# Mutating a nanobody against a DUF167 domain-containing protein

Target sequence: MMVRNEYASQLTACVKDNRVHVKAKPNARKTAINKIEDGVVYIDVAAPPEDGKANDEIERFLSKATGKRASIKSGFTGKEKTILLS

Starting nanobody (VHH): QVQLVESGGGLVQTGGSLRLSCAASGRTFIIKVMGWFRQAPGKEREFVSSINLYYGKTFYANSVKGRFTISRDNAKNTVYLQMNSLKAEDTAVYYCAAKTEWSGGIRSESDVDYWGQGTQVTVSS

Modelled complex:
């Protein structure tokens, strides 16, 4: 798991009602938080967008980063997504 | 934890119809795909049909195309299998299946994360 310490508290602060808002950039070389801005977590995703592959990678990454089960609740086909942490 | 409970099985004559239901409970928000498999006596469990709960895309085994229809009611966390024009070879225990990943769908047992206990369908002449 490659979550940088500098984002740990910022990521926690973005969680509201067990949800976090993300903006994903697929086809990256490495999955990582790019930046956090205005409560939105910008994520580079090392997976193609098609066939749900980027969605699987986002859920995998955020689950490891938060220690919770991450599940996309909205924005399934778009870059802007709402993630439920449970 | 996700639990799957099938219902609607029974005895029906050749040419008849049955509708199976599978209700999901527990952490249902993690389920992305649901579907049906069946196992006849002495045979391996085989894929029947699946449906993506978010996009609605469906798949069917060739042996049931045109006769079986899978559908969903997301508000009830339930999928249905409408089985028409039933044949003796449709006799089997029917199992509900669920998958928690977005990619790949359900086509084989290795795709399945959660199973129901099964419901018997018997088609008699």
């Amino acid at each position: 798991m490659m979550v940088r310490n500098e984002y740990a508290s910022q990521l926690t602060a973005c969680v509201k009602d067990n949800r976090v808002h993300v903006k994903a950039k697929p086809n990256a070389r490495k999955t990582a938080i790019n930046k956090i801005e205005d409560g939105v977590v910008y994520i580079d995703v090392a997976a193609p967008p098609e066939d749900g592959k980027a969605n699987d990678e986002i859920e995998r990454f955020l689950s490891k980063a938060t220690g919770k089960r991450a599940s996309i609740k909205s924005g399934f086909t778009g870059k802007e997504k709402t993630i439920l942490l449970s | 934890q996700v639990q799957l409970v099938e219902s609607g099985g029974g005895l029906v004559q050749t040419g008849g119809s049955l509708r199976l239901s599978c209700a999901a409970s527990g952490r249902t928000f993690i389920i992305k795909v649901m579907g049906w498999f069946r196992q006849a006596p002495g045979k391996e469990r085989e894929f029947v049909s699946s449906i993506n709960l978010y996009y609605g895309k469906t798949f069917y085994a060739n042996s049931v195309k045109g006769r079986f229809t899978i559908s969903r009611d997301n508000a009830k966390n339930t999928v249905y299998l409408q089985m028409n024009s039933l044949k003796a070879e449709d006799t089997a225990v029917y199992y509900c299946a669920a998958k928690t990943e977005w990619s790949g769908g359900i086509r084989s047992e290795s795709d399945v994360d959660y199973w129901g206990q099964g419901t018997q369908v018997t088609v008699s002449s």

The site on this DUF167 domain-containing protein comprised helical residues Lys53, Asn55, Asp56 and Glu59, strand residues Arg69, Ser71, Ile72, Lys73, Leu84 and Ser86, and loop residues Asp51, Gly52 and Phe76. Numbering is sequential along each chain, with no antibody scheme. All structures and binding outcomes here were computed, not measured.

## Candidate 1: E101R

The nanobody's Glu101, in CDR3, had no assignable contacts because the starting design could not be placed reliably. With E101R, recognition of the target was predicted to improve, and this became the running best.

Arg101 only grazed the target's Asp56. Reversing the charge probably removed repulsion near that acid.

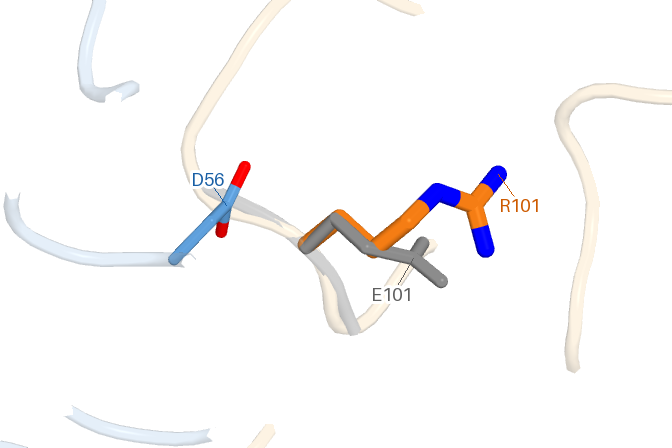
E101R near target Asp56, with the old side chain gray, the new one orange and target residues blue. Only one of the repeated predictions is pictured each time, with dashes for its possible hydrogen bonds; a bond that most other predictions lack is treated as absent in the text.

## Candidate 2: Y55A

The nanobody's Tyr55, in CDR2, rested against target Phe76 and Thr77. For predicted binding, Y55A was inferior to the running best and was dropped.

No reliable pose emerged. A methyl group presumably could not replace the ring's contact with Phe76.

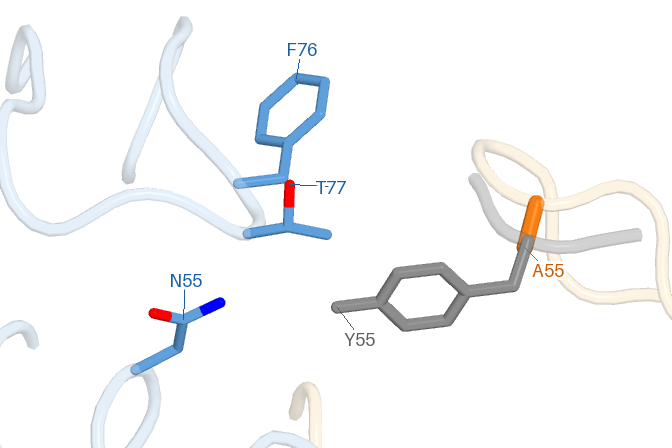
Y55A with target Asn55, Phe76 and Thr77.

## Candidate 3: R101N and S103G

In CDR3, Arg101 brushed target Asp56, while Ser103 lay against target Gly52 and Lys53 and hydrogen-bonded to Asp56 through both side chain and backbone. Incorporating R101N and S103G sharply reduced predicted affinity, so neither was kept.

The binding mode became uncertain. Losing the charge or the hydroxyl near Asp56 could have been responsible.

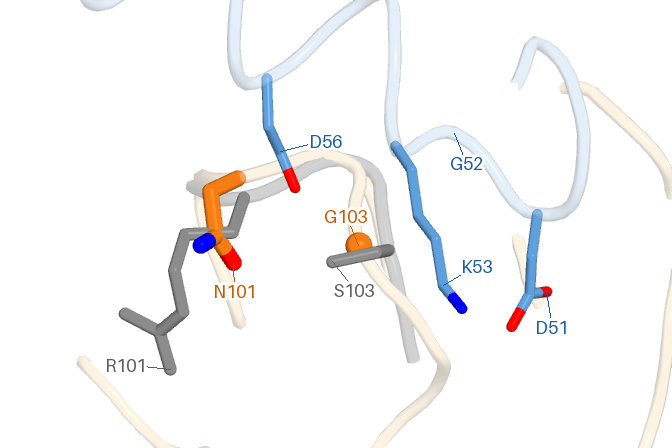
S103G and R101N with target Asp51, Gly52, Lys53 and Asp56.

## Candidate 4: K32I and R101I

Lys32 in CDR1 formed a salt bridge with target Glu59 and a hydrogen bond with Ser71, while the nanobody's Arg101 skimmed target Asp56. With K32I and R101I, modelled recognition deteriorated badly, and the pair was discarded.

There was no convincing pose, plausibly because two positive charges facing acids had become hydrocarbon.

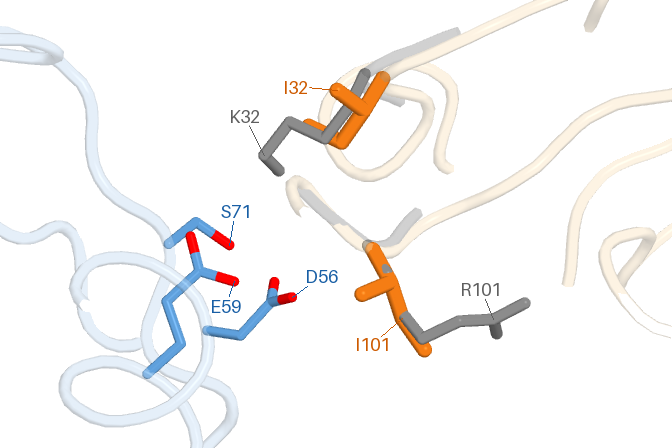
K32I and R101I with target Asp56, Glu59 and Ser71.

## Candidate 5: I30T and Y54K

Ile30 in CDR1 leaned on target Arg69, and Tyr54 in CDR2 on target Phe76. I30T with Y54K made a predicted binder far inferior to the running best, which stood.

The complex could not be placed reliably. Both mutations traded packing surface for polarity, so either may have hurt.

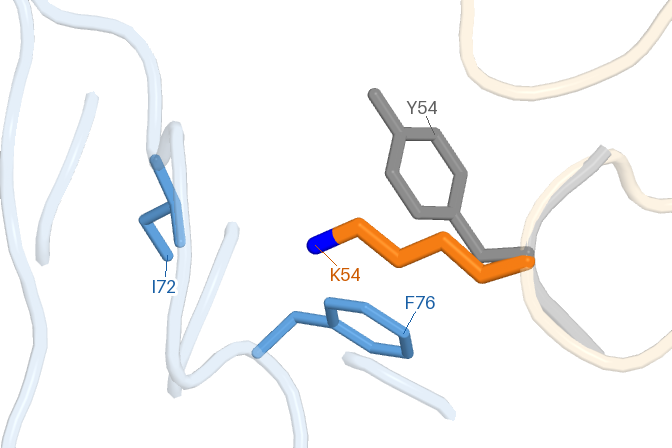
Y54K laid onto the earlier pose, with target Ile72 and Phe76.

## Candidate 6: R27K and K32Q

In CDR1, Arg27 lay against target Arg69 despite their like charges and hydrogen-bonded to target Ser86. The nanobody's Lys32 engaged target Glu59 and Ser71. Incorporating R27K and K32Q greatly lowered expected affinity, and both were set aside.

No dependable pose remained. Neutral glutamine cannot form the Glu59 salt bridge, a plausible but unisolated cause.

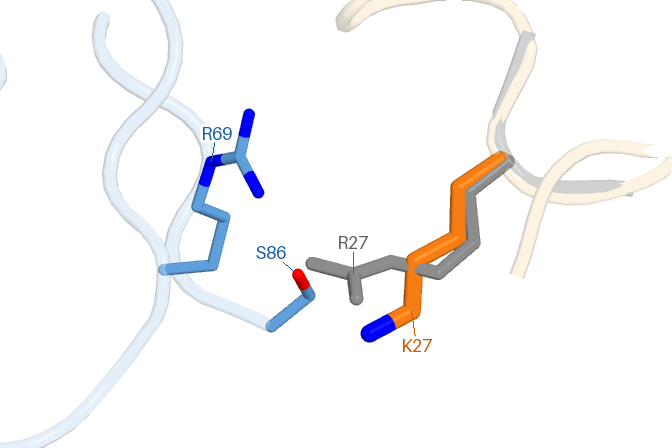
R27K laid onto the earlier pose, with target Arg69 and Ser86.

## Candidate 7: K32R and S103H

The nanobody's Lys32 contacted target Glu59 and Ser71, and its Ser103 contacted target Gly52, Lys53 and Asp56. With K32R and S103H, predicted recognition improved, and both were carried forward.

Arg32 kept the Glu59 salt bridge and hydrogen-bonded to the backbone of target Ile72. His103 lay against target Asp51 and Lys53, hydrogen-bonded to Asp51's side chain and backbone, and retained the backbone bond to Asp56. The longer reach of either residue may have helped, although the nanobody's Tyr55 lost touch with target Thr77.

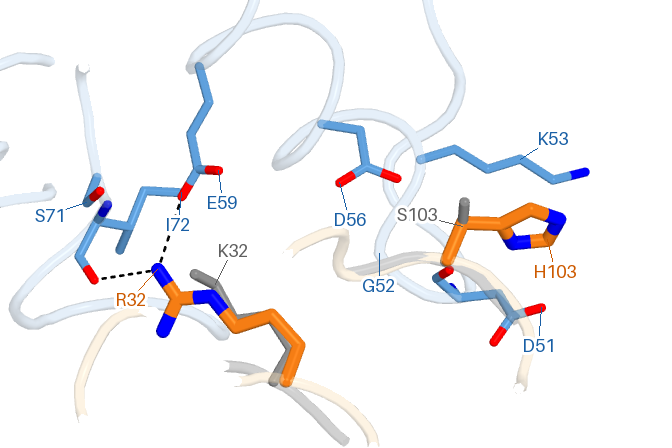
S103H and K32R with target Asp51, Lys53, Asp56, Glu59 and Ile72.

## Candidate 8: Y54V and H103Y

The nanobody's Tyr54 touched target Phe76, while its His103 engaged target Asp51, Lys53 and Asp56. For modelled binding, Y54V with H103Y fell far below the running best and was dropped.

The pose became unreliable. Valine may have been too short for Phe76, or tyrosine too large beside Asp51.

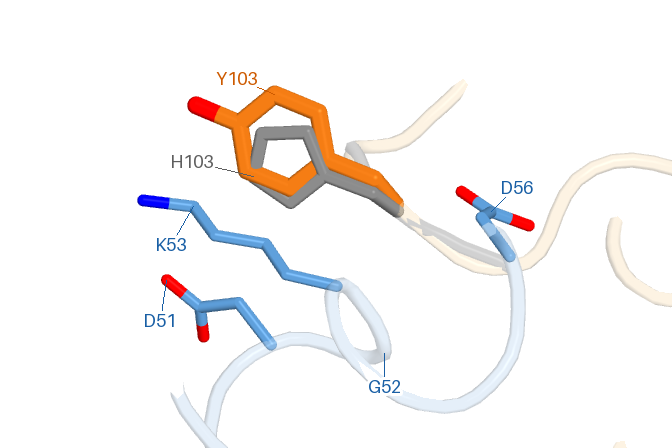
H103Y with target Asp51, Gly52, Lys53 and Asp56.

## Candidate 9: F29I

Phe29 in CDR1 sat against target Leu84. Incorporating F29I reduced predicted affinity, so phenylalanine stayed.

Ile29 touched target Lys73 as well as Leu84, and the nanobody's Tyr55 regained target Thr77. These added contacts did not explain the loss, though a flat ring may simply have fitted the strands better.

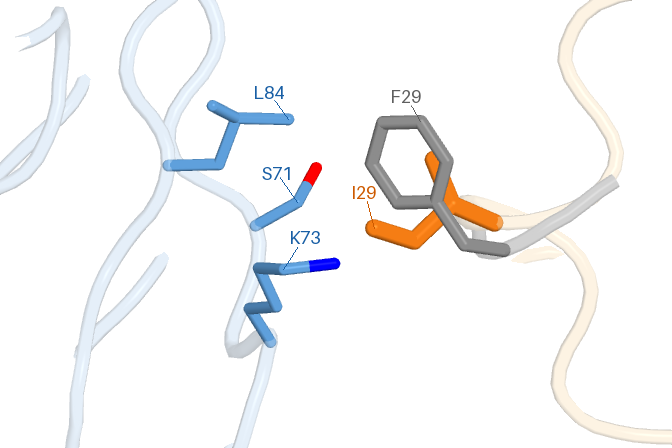
F29I with target Ser71, Lys73 and Leu84.

## Candidate 10: R27K and I30W

In CDR1, Arg27 hydrogen-bonded to target Ser86, while Ile30 only just reached target Arg69 and Ser71. With R27K and I30W, computed recognition improved, giving a new running best.

Lys27 made no lasting target contact, but Trp30 settled against Arg69. An indole suits an arginine neighbor and may have outweighed the lost hydrogen bond, though neither mutation was tested alone.

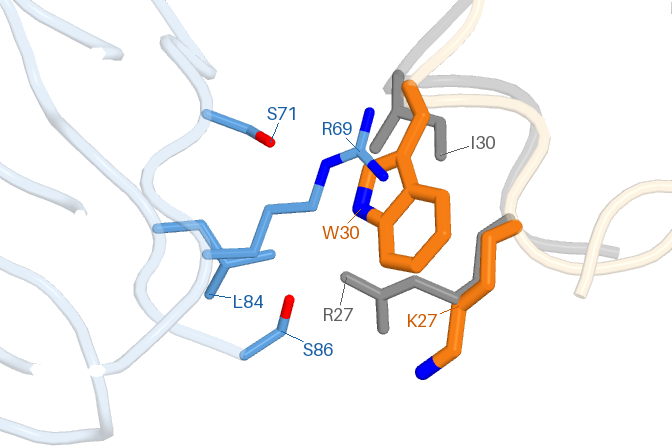
I30W and R27K with target Arg69, Ser71, Leu84 and Ser86.

## Candidate 11: W30L and G104R

The nanobody's Trp30 lay on target Arg69, and Gly104 in CDR3 grazed target Asp51. W30L with G104R was predicted to bind far more weakly than the running best and was rejected.

No clear pose formed, despite a positive charge added near an acid. Lost packing or a crowded CDR3 could account for that.

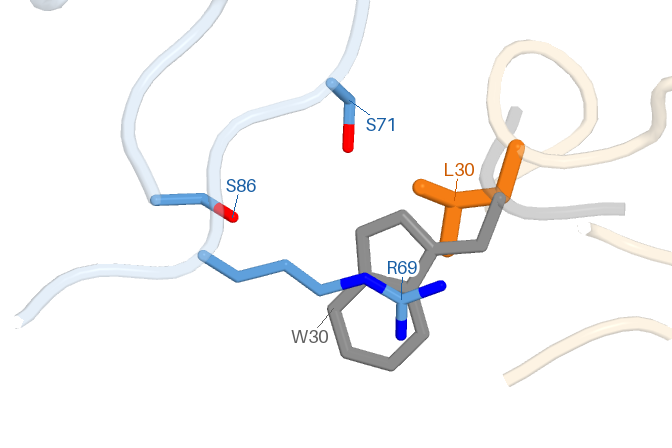
W30L with target Arg69, Ser71 and Ser86.

## Candidate 12: G104H

The nanobody's Gly104 made only glancing contact with target Asp51. Incorporating G104H cut predicted affinity steeply, so glycine stayed.

This mutation alone left the pose uncertain. Together with the arginine variant, it suggested that the loop needed glycine's small size or backbone freedom.

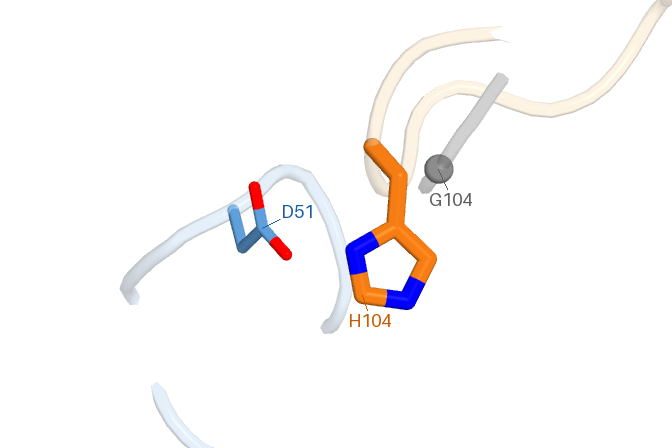
G104H beside target Asp51.

## Candidate 13: W30F and R32K

In CDR1, Trp30 rested on target Arg69 and Arg32 paired with target Glu59. With W30F and R32K, modelled recognition deteriorated greatly, and neither was kept.

Phe30 touched target Arg69 and Ser71, while the nanobody's Phe29 and Tyr55 picked up target Lys73 and Thr77, respectively. Lys32 hydrogen-bonded to Ser71 but missed Glu59. That lost salt bridge was a plausible cause, although lysine had formed it in earlier designs.

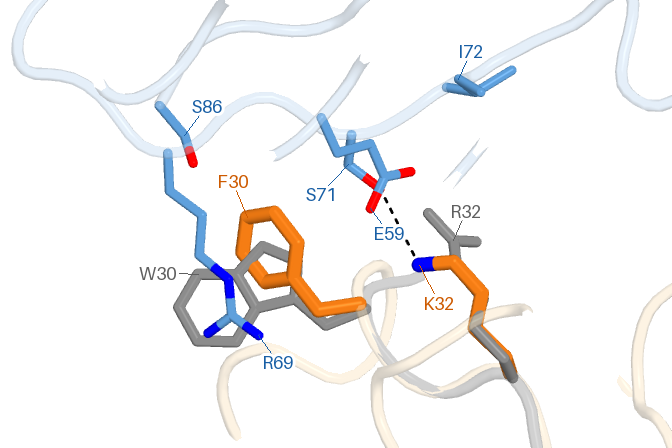
W30F and R32K with target Glu59, Arg69, Ser71, Ile72 and Ser86.

## Candidate 14: W30R and N52H

The nanobody's Trp30 lay against target Arg69, while its Asn52, in CDR2, had no persistent target contact. For predicted binding, W30R with N52H was far superior to the running best and replaced it.

Arg30 packed against Arg69 and hydrogen-bonded to target Ser86, much as the nanobody's Arg27 once had. Guanidinium groups can stack despite their like charges, which may have helped. His52 still made no stable target contact, but an indirect contribution remained possible.

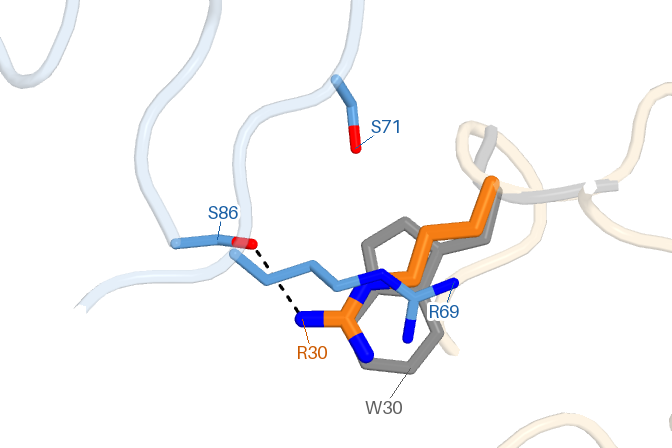
W30R with target Arg69, Ser71 and Ser86.

## Candidate 15: R30G and R32G

In CDR1, Arg30 contacted target Arg69 and Ser86, and Arg32 paired with target Glu59. Incorporating R30G and R32G drastically reduced expected affinity, so both arginines stayed.

No trustworthy pose survived, probably because the glycines removed those contacts and loosened the loop.

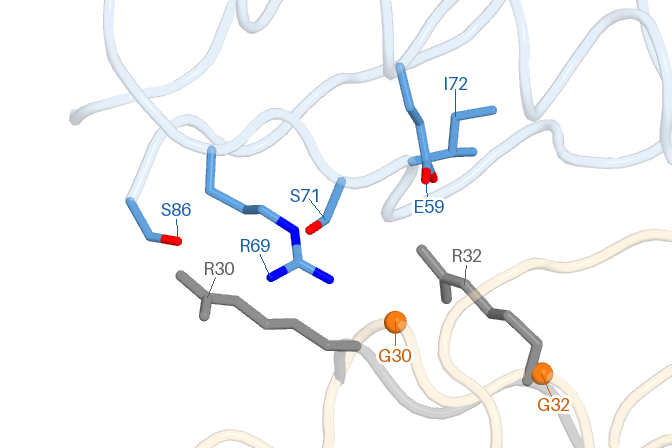
R30G and R32G laid onto the earlier pose, with target Glu59, Arg69 and Ser86.

## Candidate 16: R32L and T100V

The nanobody's Arg32 formed the salt bridge to target Glu59, and Thr100 in CDR3 hydrogen-bonded to target Arg69. With R32L and T100V, predicted recognition deteriorated severely, and the running best held.

The placement became doubtful. Neither hydrocarbon side chain could reproduce the polar contact it replaced, so either loss may have mattered.

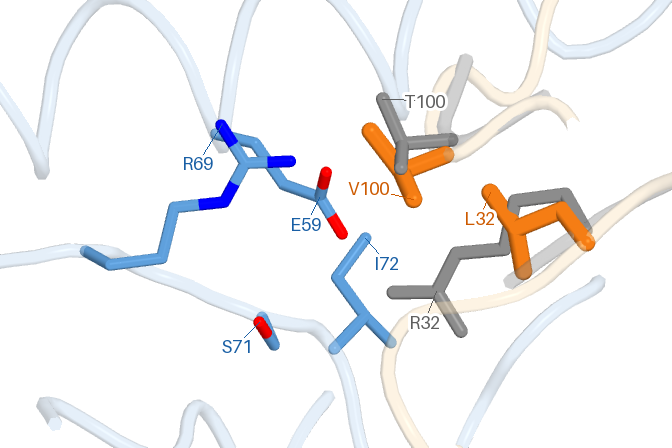
R32L and T100V with target Glu59, Arg69, Ser71 and Ile72.

## Candidate 17: R32Y and Y55N

The nanobody's Arg32 paired with target Glu59, while its Tyr55 lay on target Phe76 and hydrogen-bonded to the backbone of target Gly52. For computed binding, R32Y with Y55N was far inferior to the running best and was discarded.

There was no reliable pose, consistent with losing the charge, the ring at position 55, or both.

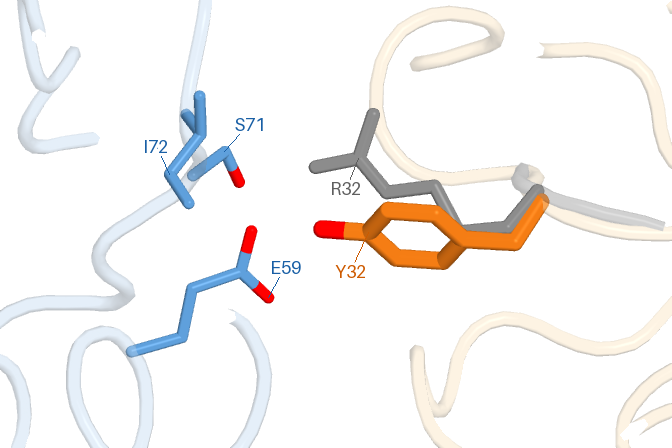
R32Y laid onto the earlier pose, with target Glu59, Ser71 and Ile72.

## The overall best design

Candidate 14 was the best overall, with a confidently modelled interface and far better predicted binding than the start. It carried R27K, I30R, K32R, N52H, E101R and S103H.

Final sequence: QVQLVESGGGLVQTGGSLRLSCAASGKTFRIRVMGWFRQAPGKEREFVSSIHLYYGKTFYANSVKGRFTISRDNAKNTVYLQMNSLKAEDTAVYYCAAKTRWHGGIRSESDVDYWGQGTQVTVSS

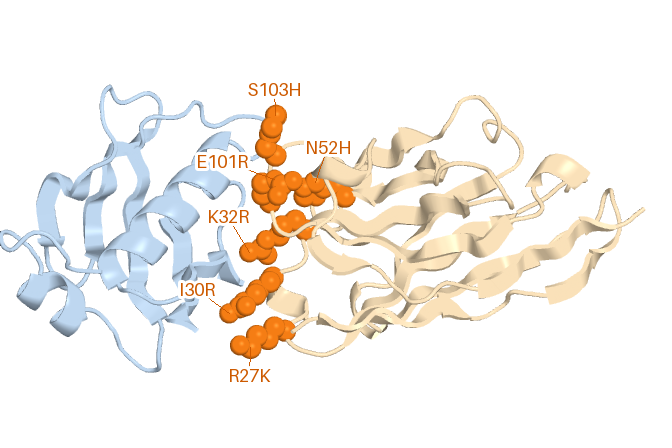
The final complex, with the target pale blue, the binder pale orange and side chains that differ from the start as orange spheres.

## What this target wants from a binder

Along the target's acidic stretch, the predictions favored Arg32 against Glu59, His103 hydrogen-bonding to Asp51, and arginine over glutamate at binder position 101, near Asp56. The nanobody's Trp102, never mutated, packed against target Gly52, Asn55, Asp56, Ile72 and Phe76, and hydrogen-bonded to Asp56 and Glu59.

On the strands, they favored the ring of Phe29 over target Ser71, Leu84 and Ser86, Arg30 reaching target Arg69 and Ser86, and Thr100's hydroxyl beside Arg69. At target Phe76, they favored the aromatic pair Tyr54 and Tyr55.

The clearest things to avoid, from single mutations, were isoleucine at binder position 29, alanine at 55, glutamate at 101 and a bulky replacement for Gly104. Every candidate with a neutral residue at 32 was also predicted to bind far worse, but that lesson, like those for positions 30, 54, 100 and 103, rested on paired mutations.